# A minibinder on a DNA repair methyltransferase

The surface this binder covers consists of two helical stretches and their neighbouring loops, with alanine, leucine and proline lying among charged side chains. It belongs to methylated-DNA--[protein]-cysteine S-methyltransferase from a Chloroflexota bacterium. The 88-residue minibinder meets it mainly through its own helices 2 and 3.

Target sequence: MSSLRFGRVESPIGPIWVGETDAGVAACSRADSPEPMLAGLSRRFPGVEPVAADVGAAWAKEGSRAPLDLRGFSAFDAAVYRAVAAIPAGETLTYGDVAALVGAPGAGRAAGGAMARCPLFPAVPCHRVVRASDGWSGWGGDVGLKRRLLAAERR

Starting binder: MEDLSKVVRILLALVEKEGYFADQVDKDEVEILRRMISRIARGSNVSRGIFRAAEELLDLIIDKVRDEEDKKFLEDFLEKLKEAERRR

All structures and binding effects here come from computation, not from measurement. Each step makes substitutions in the running best, initially the starting binder, and is compared with it. Substituted residues always belong to the binder.

## The periphery

Step 1 is p.Asp23Arg, at a loop residue with no lasting target contact. The ranking stays about the same, and the running best is unchanged. Arginine finds no steady partner either, which probably explains why reversing the charge matters so little.

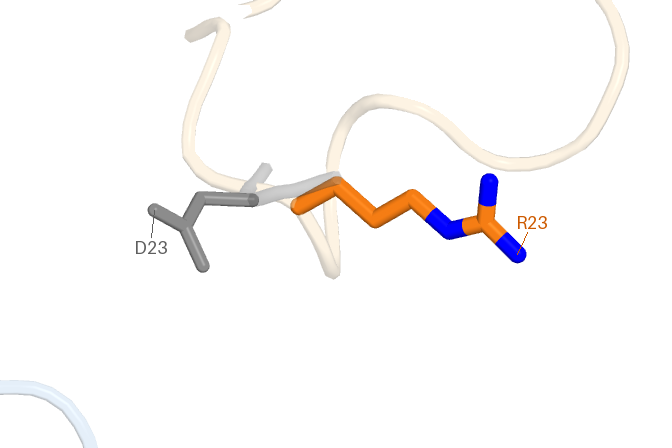
The p.Asp23Arg site, with the old binder laid onto the new pose, old side chain gray and new orange; target residues, blue in these close-ups, are too distant to appear. Throughout, dashed lines are the polar contacts of just the one model drawn; the text counts only contacts that most of the models share.

Step 2, p.Leu60Phe, changes a helix 3 leucine that rests against the target's Arg65. The prediction comes out level, so leucine stays. The ring lies against the same arginine, apparently trading one nonpolar contact for an equivalent one.

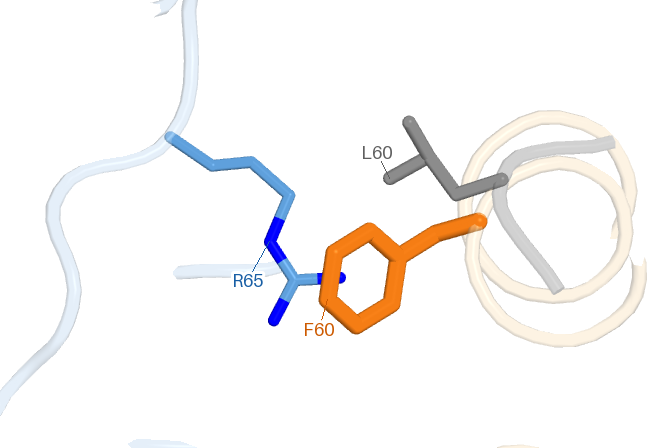
The p.Leu60Phe substitution beside the target's Arg65.

## The central faces of helices 2 and 3

Step 3 combines p.Asp28Ile + p.Ala53Val + p.Leu60Phe. Asp28, in helix 2, forms a salt bridge with the target's Arg82; Ala53, in helix 3, grazes its Ala86 and Pro88; Leu60 meets its Arg65. The variant ranks worse and is dropped. Ile28 gives up the salt bridge but lies against the target's Ala79 and Arg82, Val53 presses on its Ala86, Ile87 and Leu93, and Phe60 keeps the existing contact. The binder's Arg39 also loses its salt bridge to the target's Asp97. Crowding or lost charge pairing could be responsible.

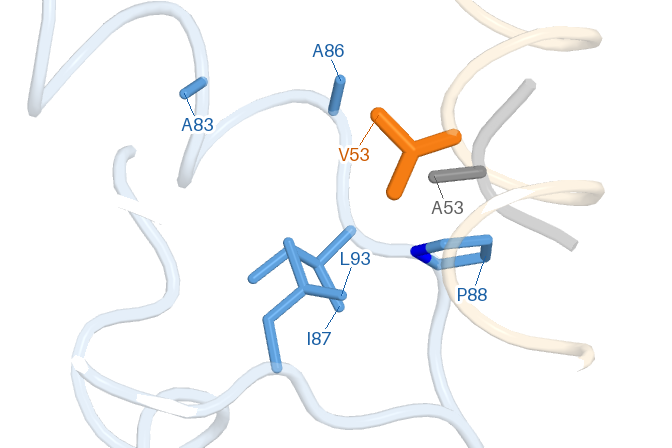
The p.Ala53Val substitution among the target's Ala83, Ala86, Ile87, Pro88 and Leu93.

In step 4, p.Met36Gly + p.Ile50Gln, the helix 2 methionine starts out against the target's Leu101, and the helix 3 isoleucine against its Leu93 and Asp97. Predicted affinity is far lower, and the model cannot place the binder reliably. Both substitutions take nonpolar cover from the target's leucines, a plausible cause, and glycine may also loosen the helix.

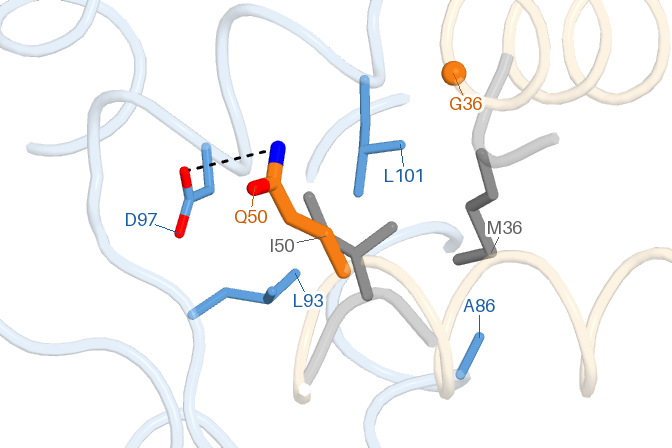
The p.Ile50Gln and p.Met36Gly substitutions with the target's Ala86, Leu93, Asp97 and Leu101.

Step 5 tries p.Arg35Gly + p.Ala53Gly + p.Glu56Ala. Arg35, in helix 2, hydrogen-bonds to the backbone of the target's Leu101 and Val102 and lies along Leu101 and Gly103. In helix 3, Ala53 skims the target's Ala86 and Pro88, and Glu56 leans on that proline. This design comes out behind in the prediction. Gly35 scarcely reaches the target, positions 53 and 56 keep their contacts, and the binder's Ile32 and Leu60 slip off the target's Arg82 and Arg65, respectively. Lost hydrogen bonds or more flexible helices may explain the decline.

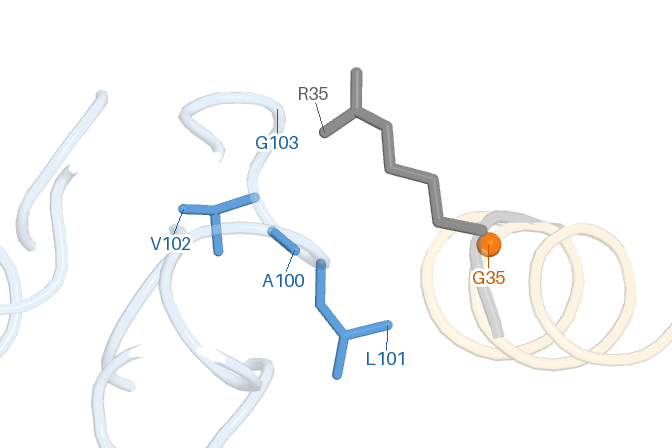
The p.Arg35Gly substitution near the target's Ala100, Leu101, Val102 and Gly103.

Step 6, p.Met36Arg + p.Glu56Arg, replaces residues touching the target's Leu101 and Pro88, respectively. It ranks far worse, with no trustworthy binding arrangement. A charge against leucine is probably costly, though the second arginine could contribute too.

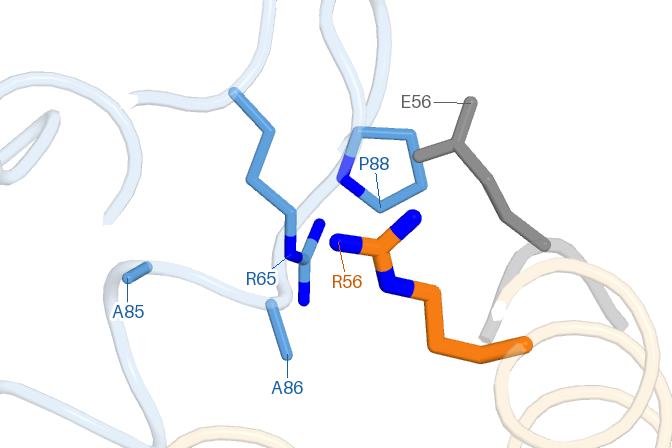
The p.Glu56Arg variant laid onto the earlier pose, with the target's Arg65, Ala85, Ala86 and Pro88.

Step 7 alters neighbours in helix 3, p.Arg52Lys + p.Ala53Phe. Arg52 lies against the target's Glu91, while Ala53 sits lightly by its Ala86 and Pro88. The pair falls far behind in the prediction, and the binder's placement becomes uncertain. Lysine preserves the charge, so the bulky ring is the likelier culprit, although neither is tested alone.

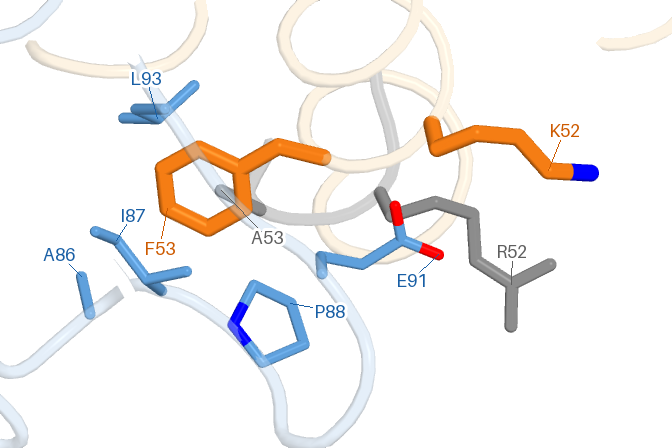
The p.Ala53Phe and p.Arg52Lys substitutions with the target's Ala86, Ile87, Pro88, Glu91 and Leu93.

Step 8 is p.Ile50Met + p.Val65Ala. Ile50 touches the target's Leu93 and Asp97, and the binder's Val65, in a loop, has no steady target contact. Predicted affinity is higher, and this becomes the running best. Met50 keeps both contacts and also reaches the target's Leu101, although the binder's Arg35 leaves the target's Gly103. The longer, flexible side chain may cover the leucines better. The new alanine stays out of contact, but an indirect effect cannot be excluded.

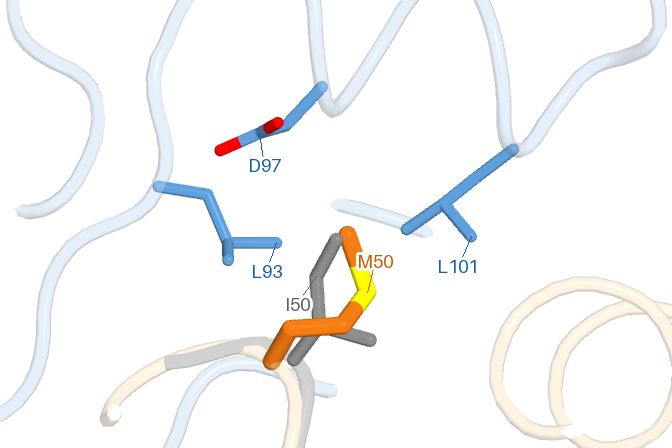
The p.Ile50Met substitution against the target's Leu93, Asp97 and Leu101.

## Around the target's Arg82 and Glu91

Step 9 brings p.Ile32Ser + p.Arg48His + p.Glu56Asp. Ile32, in helix 2, sits against the target's Arg82 and Ala83; Arg48, in helix 3, pairs with its Glu91; Glu56 touches its Pro88. The result ranks far worse, and no dependable pose emerges. Lost nonpolar bulk at 32 and lost positive charge at 48 are both reasonable suspects.

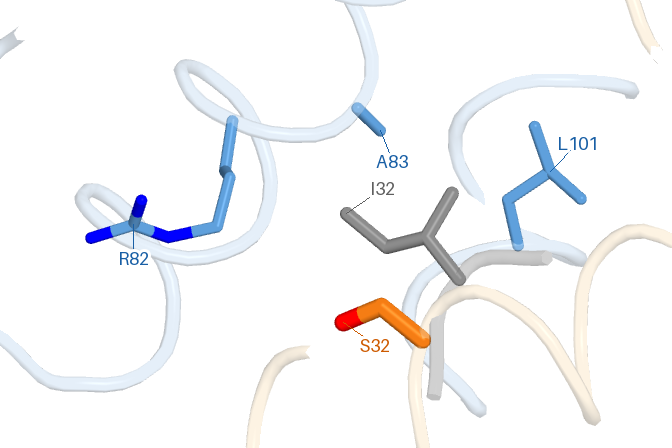
The p.Ile32Ser variant laid onto the earlier pose, with the target's Arg82, Ala83 and Leu101.

Step 10 makes p.Asp28Asn + p.Ile32Leu + p.Arg52Gln. In the running best, Asp28 and Arg52 form salt bridges with the target's Arg82 and Glu91, respectively, and Ile32 contacts its Arg82 and Ala83. Predicted affinity is far lower, and the model settles on no clear placement. Although each substitution looks mild, together they neutralize the binder's side of those bridges and reshape a nonpolar contact, which may be too much at once.

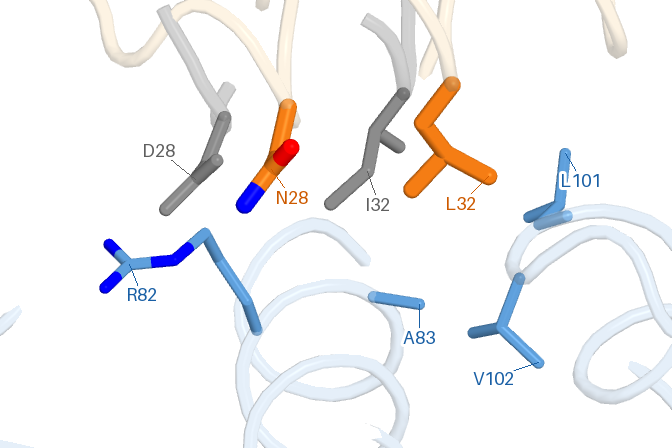
The p.Ile32Leu and p.Asp28Asn variant laid onto the earlier pose, with the target's Arg82, Ala83, Leu101 and Val102.

## Position 53 and the surrounding helices

Step 11 tests p.Ala53Val alone, at an alanine now resting on the target's Pro88. It ranks worse. Valine meets the target's Ala86, Ile87, Leu93 and Leu101, and helix 2 gains some contacts. However, the binder's Asp28 loses its salt bridge, and its Arg35 loses the hydrogen bond to the target's Val102 and its close fit against Leu101. The branched side chain seems to act as a wedge, making local contacts while disturbing others.

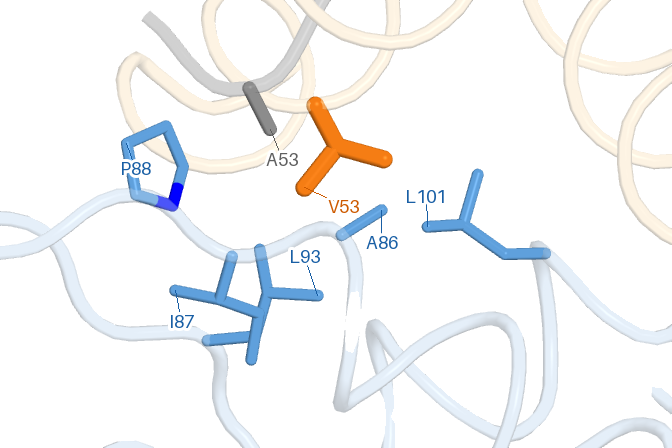
The p.Ala53Val substitution among the target's Ala86, Ile87, Pro88, Leu93 and Leu101.

Step 12 is p.Asp28Ile + p.Glu56Ser + p.Leu60Phe. Asp28 pairs with the target's Arg82, Glu56 touches its Pro88, and Leu60 currently has no steady partner. The combination comes out ahead in the prediction and is carried forward. Ile28 lies against the target's Ala79 and Arg82, Ser56 stays on its Pro88, and Phe60 reaches its Arg65. The binder's Glu29 now forms a salt bridge with that Arg82, perhaps freeing position 28 for nonpolar contact. Elsewhere, Arg35 regains the target's Gly103 but loses the bond to Val102, and the binder's Arg39 leaves the target's Ala100. No single substitution can be credited.

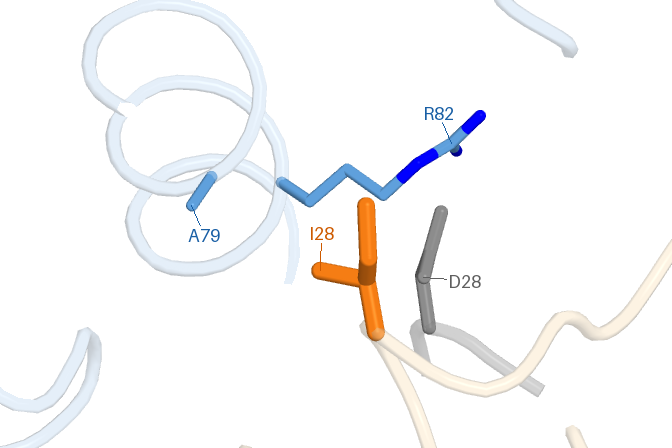
The p.Asp28Ile substitution beside the target's Ala79 and Arg82.

Step 13 introduces p.Arg35Met + p.Ala53Pro + p.Leu57Ala. Arg35 hydrogen-bonds to the backbone of the target's Leu101. Ala53 brushes the target's Ala86, Ile87 and Pro88, and Leu57, also in helix 3, brushes its Arg65 and Ala86. The design ranks far worse and cannot be docked with confidence. Methionine cannot supply arginine's hydrogen bond, and proline may distort helix 3.

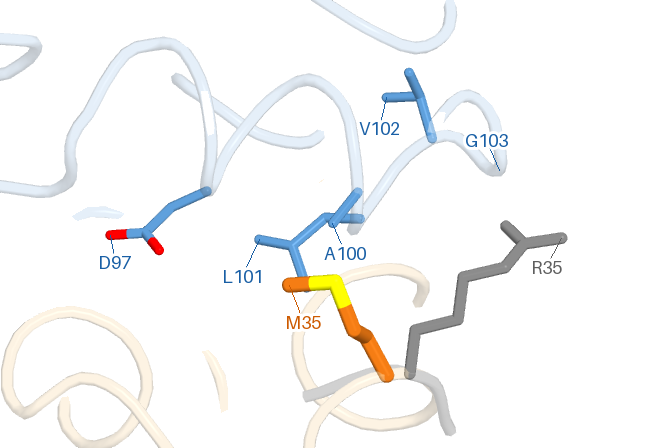
The p.Arg35Met variant laid onto the earlier pose, with the target's Asp97, Ala100, Leu101, Val102 and Gly103.

Step 14 applies p.Ala53Val to the present running best, where alanine only skims the target's Ala86, Ile87 and Pro88. Predicted affinity is far lower. Valine presses on the target's Ala86, Ile87 and Leu93, while the binder's Arg39 loses its salt bridge, Ser56 lifts off the target's Pro88, and Arg35 shifts from lying against the target's Leu101 to Val102. Again, extra bulk here appears to unseat contacts elsewhere.

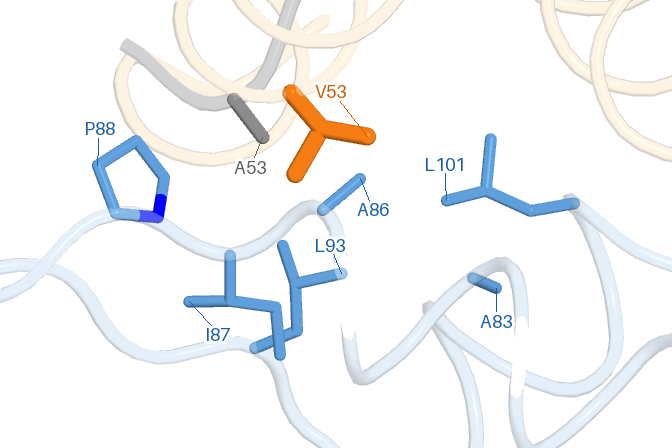
The p.Ala53Val substitution with the target's Ala83, Ala86, Ile87, Pro88, Leu93 and Leu101.

Step 15, p.Arg35Leu + p.Ala53Gln, replaces the arginine bonded to the target's Leu101 backbone and the alanine near its Ala86, Ile87 and Pro88. The variant comes out far behind in the prediction, without a credible pose. Leucine offers no side-chain hydrogen bond, and glutamine is probably too large for the space.

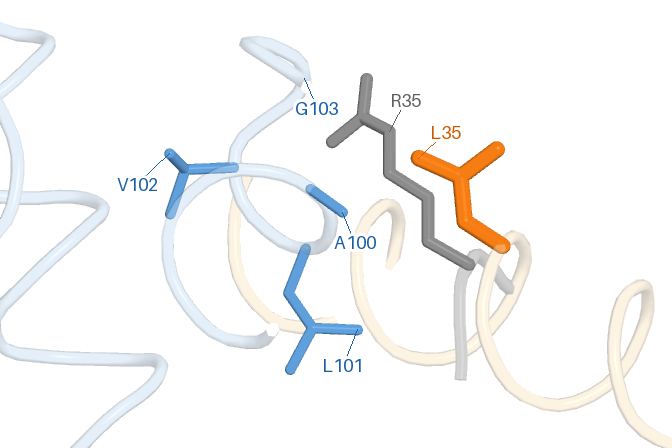
The p.Arg35Leu variant laid onto the earlier pose, with the target's Ala100, Leu101, Val102 and Gly103.

## Helix 3 and the target's Arg65 side

Step 16 is p.Ser47Gln + p.Arg48Tyr + p.Phe60Tyr. Ser47, in a loop, grazes the target's Leu93; Arg48 pairs with its Glu91; Phe60 lies on its Arg65. The ranking is essentially unchanged, and the running best stands. Gln47 lightly contacts the target's Thr92 to Thr94 and Asp97, Tyr48 only brushes its Glu91, and Tyr60 stays on its Arg65. The salt bridge from position 48 may be dispensable, or the other substitutions may offset its loss.

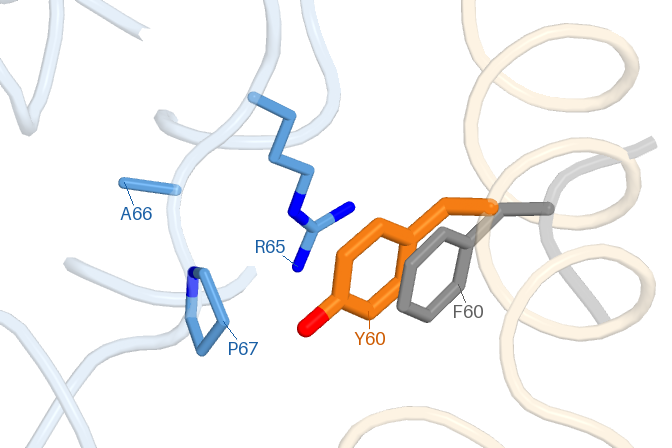
The p.Phe60Tyr substitution beside the target's Arg65, Ala66 and Pro67.

Step 17, p.Glu29Asp, shortens a helix 2 residue that forms salt bridges with the target's Arg65 and Arg82. It ranks better and becomes the running best. Aspartate keeps only the bridge to Arg82, and the binder's Asp26 loses its own bridge to that arginine. Meanwhile, the binder's Ser56 gains a hydrogen bond to the backbone of the target's Ala86. The shorter acid may let the helices seat more closely, though the contacts do not fully explain the gain.

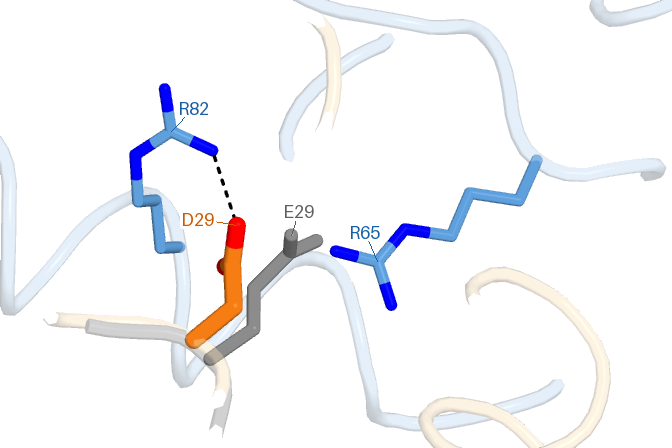
The p.Glu29Asp substitution with the target's Arg65 and Arg82.

Step 18 combines p.Ala53Pro + p.Phe60Leu. Ala53 lightly touches the target's Ala86, Ile87, Pro88 and Leu93, and Phe60 rests on its Arg65 and Pro67. Predicted affinity is far lower. The binder shifts, bringing Pro53 against the target's Glu91 and Leu93 and leaving Leu60 without a steady partner. The binder's Asp29 and Arg39 lose their salt bridges, and its Ile28 leaves the target's Ala79. Strain from proline is a likely cause, though losing the ring may add to it.

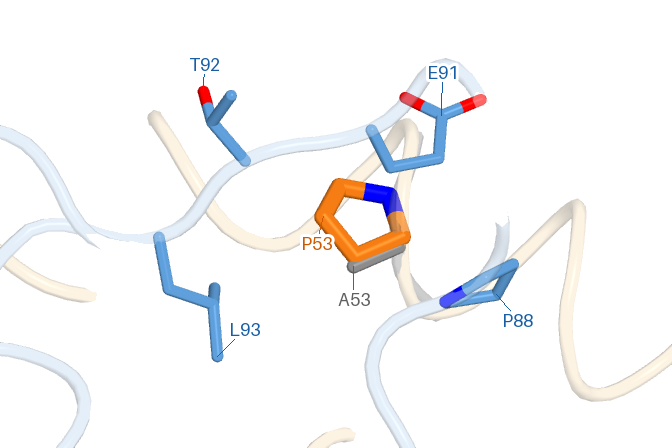
The p.Ala53Pro substitution, with the old binder laid onto the new pose, near the target's Pro88, Glu91, Thr92 and Leu93.

## The whole interface

The best design overall comes from step 17 and carries p.Asp28Ile + p.Glu29Asp + p.Ile50Met + p.Glu56Ser + p.Leu60Phe + p.Val65Ala. It ranks far better than the starting binder, and its interface is predicted with confidence.

Final binder: MEDLSKVVRILLALVEKEGYFADQVDKIDVEILRRMISRIARGSNVSRGMFRAAESLLDFIIDKARDEEDKKFLEDFLEKLKEAERRR

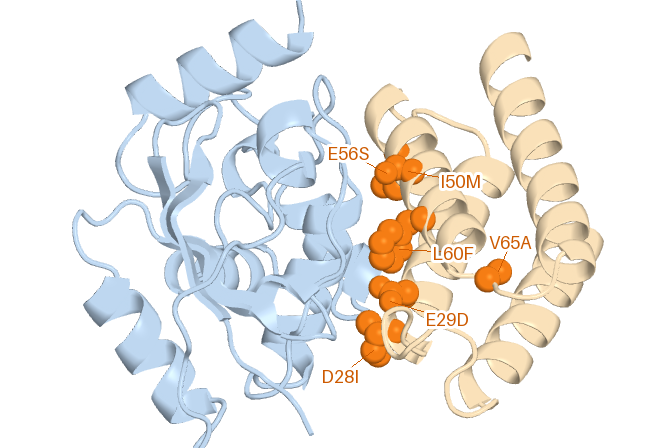
The final complex, with the target pale blue, the binder pale orange and side chains that differ from the start as orange spheres.

## What this target wants

The predictions favor nonpolar side chains at binder positions 32, 36 and 50, covering the target's Ala83, Leu93 and Leu101. Isoleucine, methionine and methionine fill these places in the best design. At 28, isoleucine suits the target's Ala79 and Arg82 when an acid at 29, preferably aspartate, supplies the salt bridge.

Around this core, the modelled interface uses binder Arg35 to bond to the target's backbone, Arg39 to pair with its Asp97, and Arg52 and the seemingly more replaceable Arg48 to pair with its Glu91. Serine at 56 reaches the backbone of the target's Ala86, and an aromatic ring at 60 fits against its Arg65. Most of these preferences rest on combined substitutions or modelled contacts, so they remain tentative.

The predictions argue against glycine or charge at 36, polar residues at 32 or 50, and replacing Arg35, although each comes with other changes. Most clearly, they favor keeping alanine at 53: every variant that replaces it ranks worse, and valine does so on its own despite touching more of the target.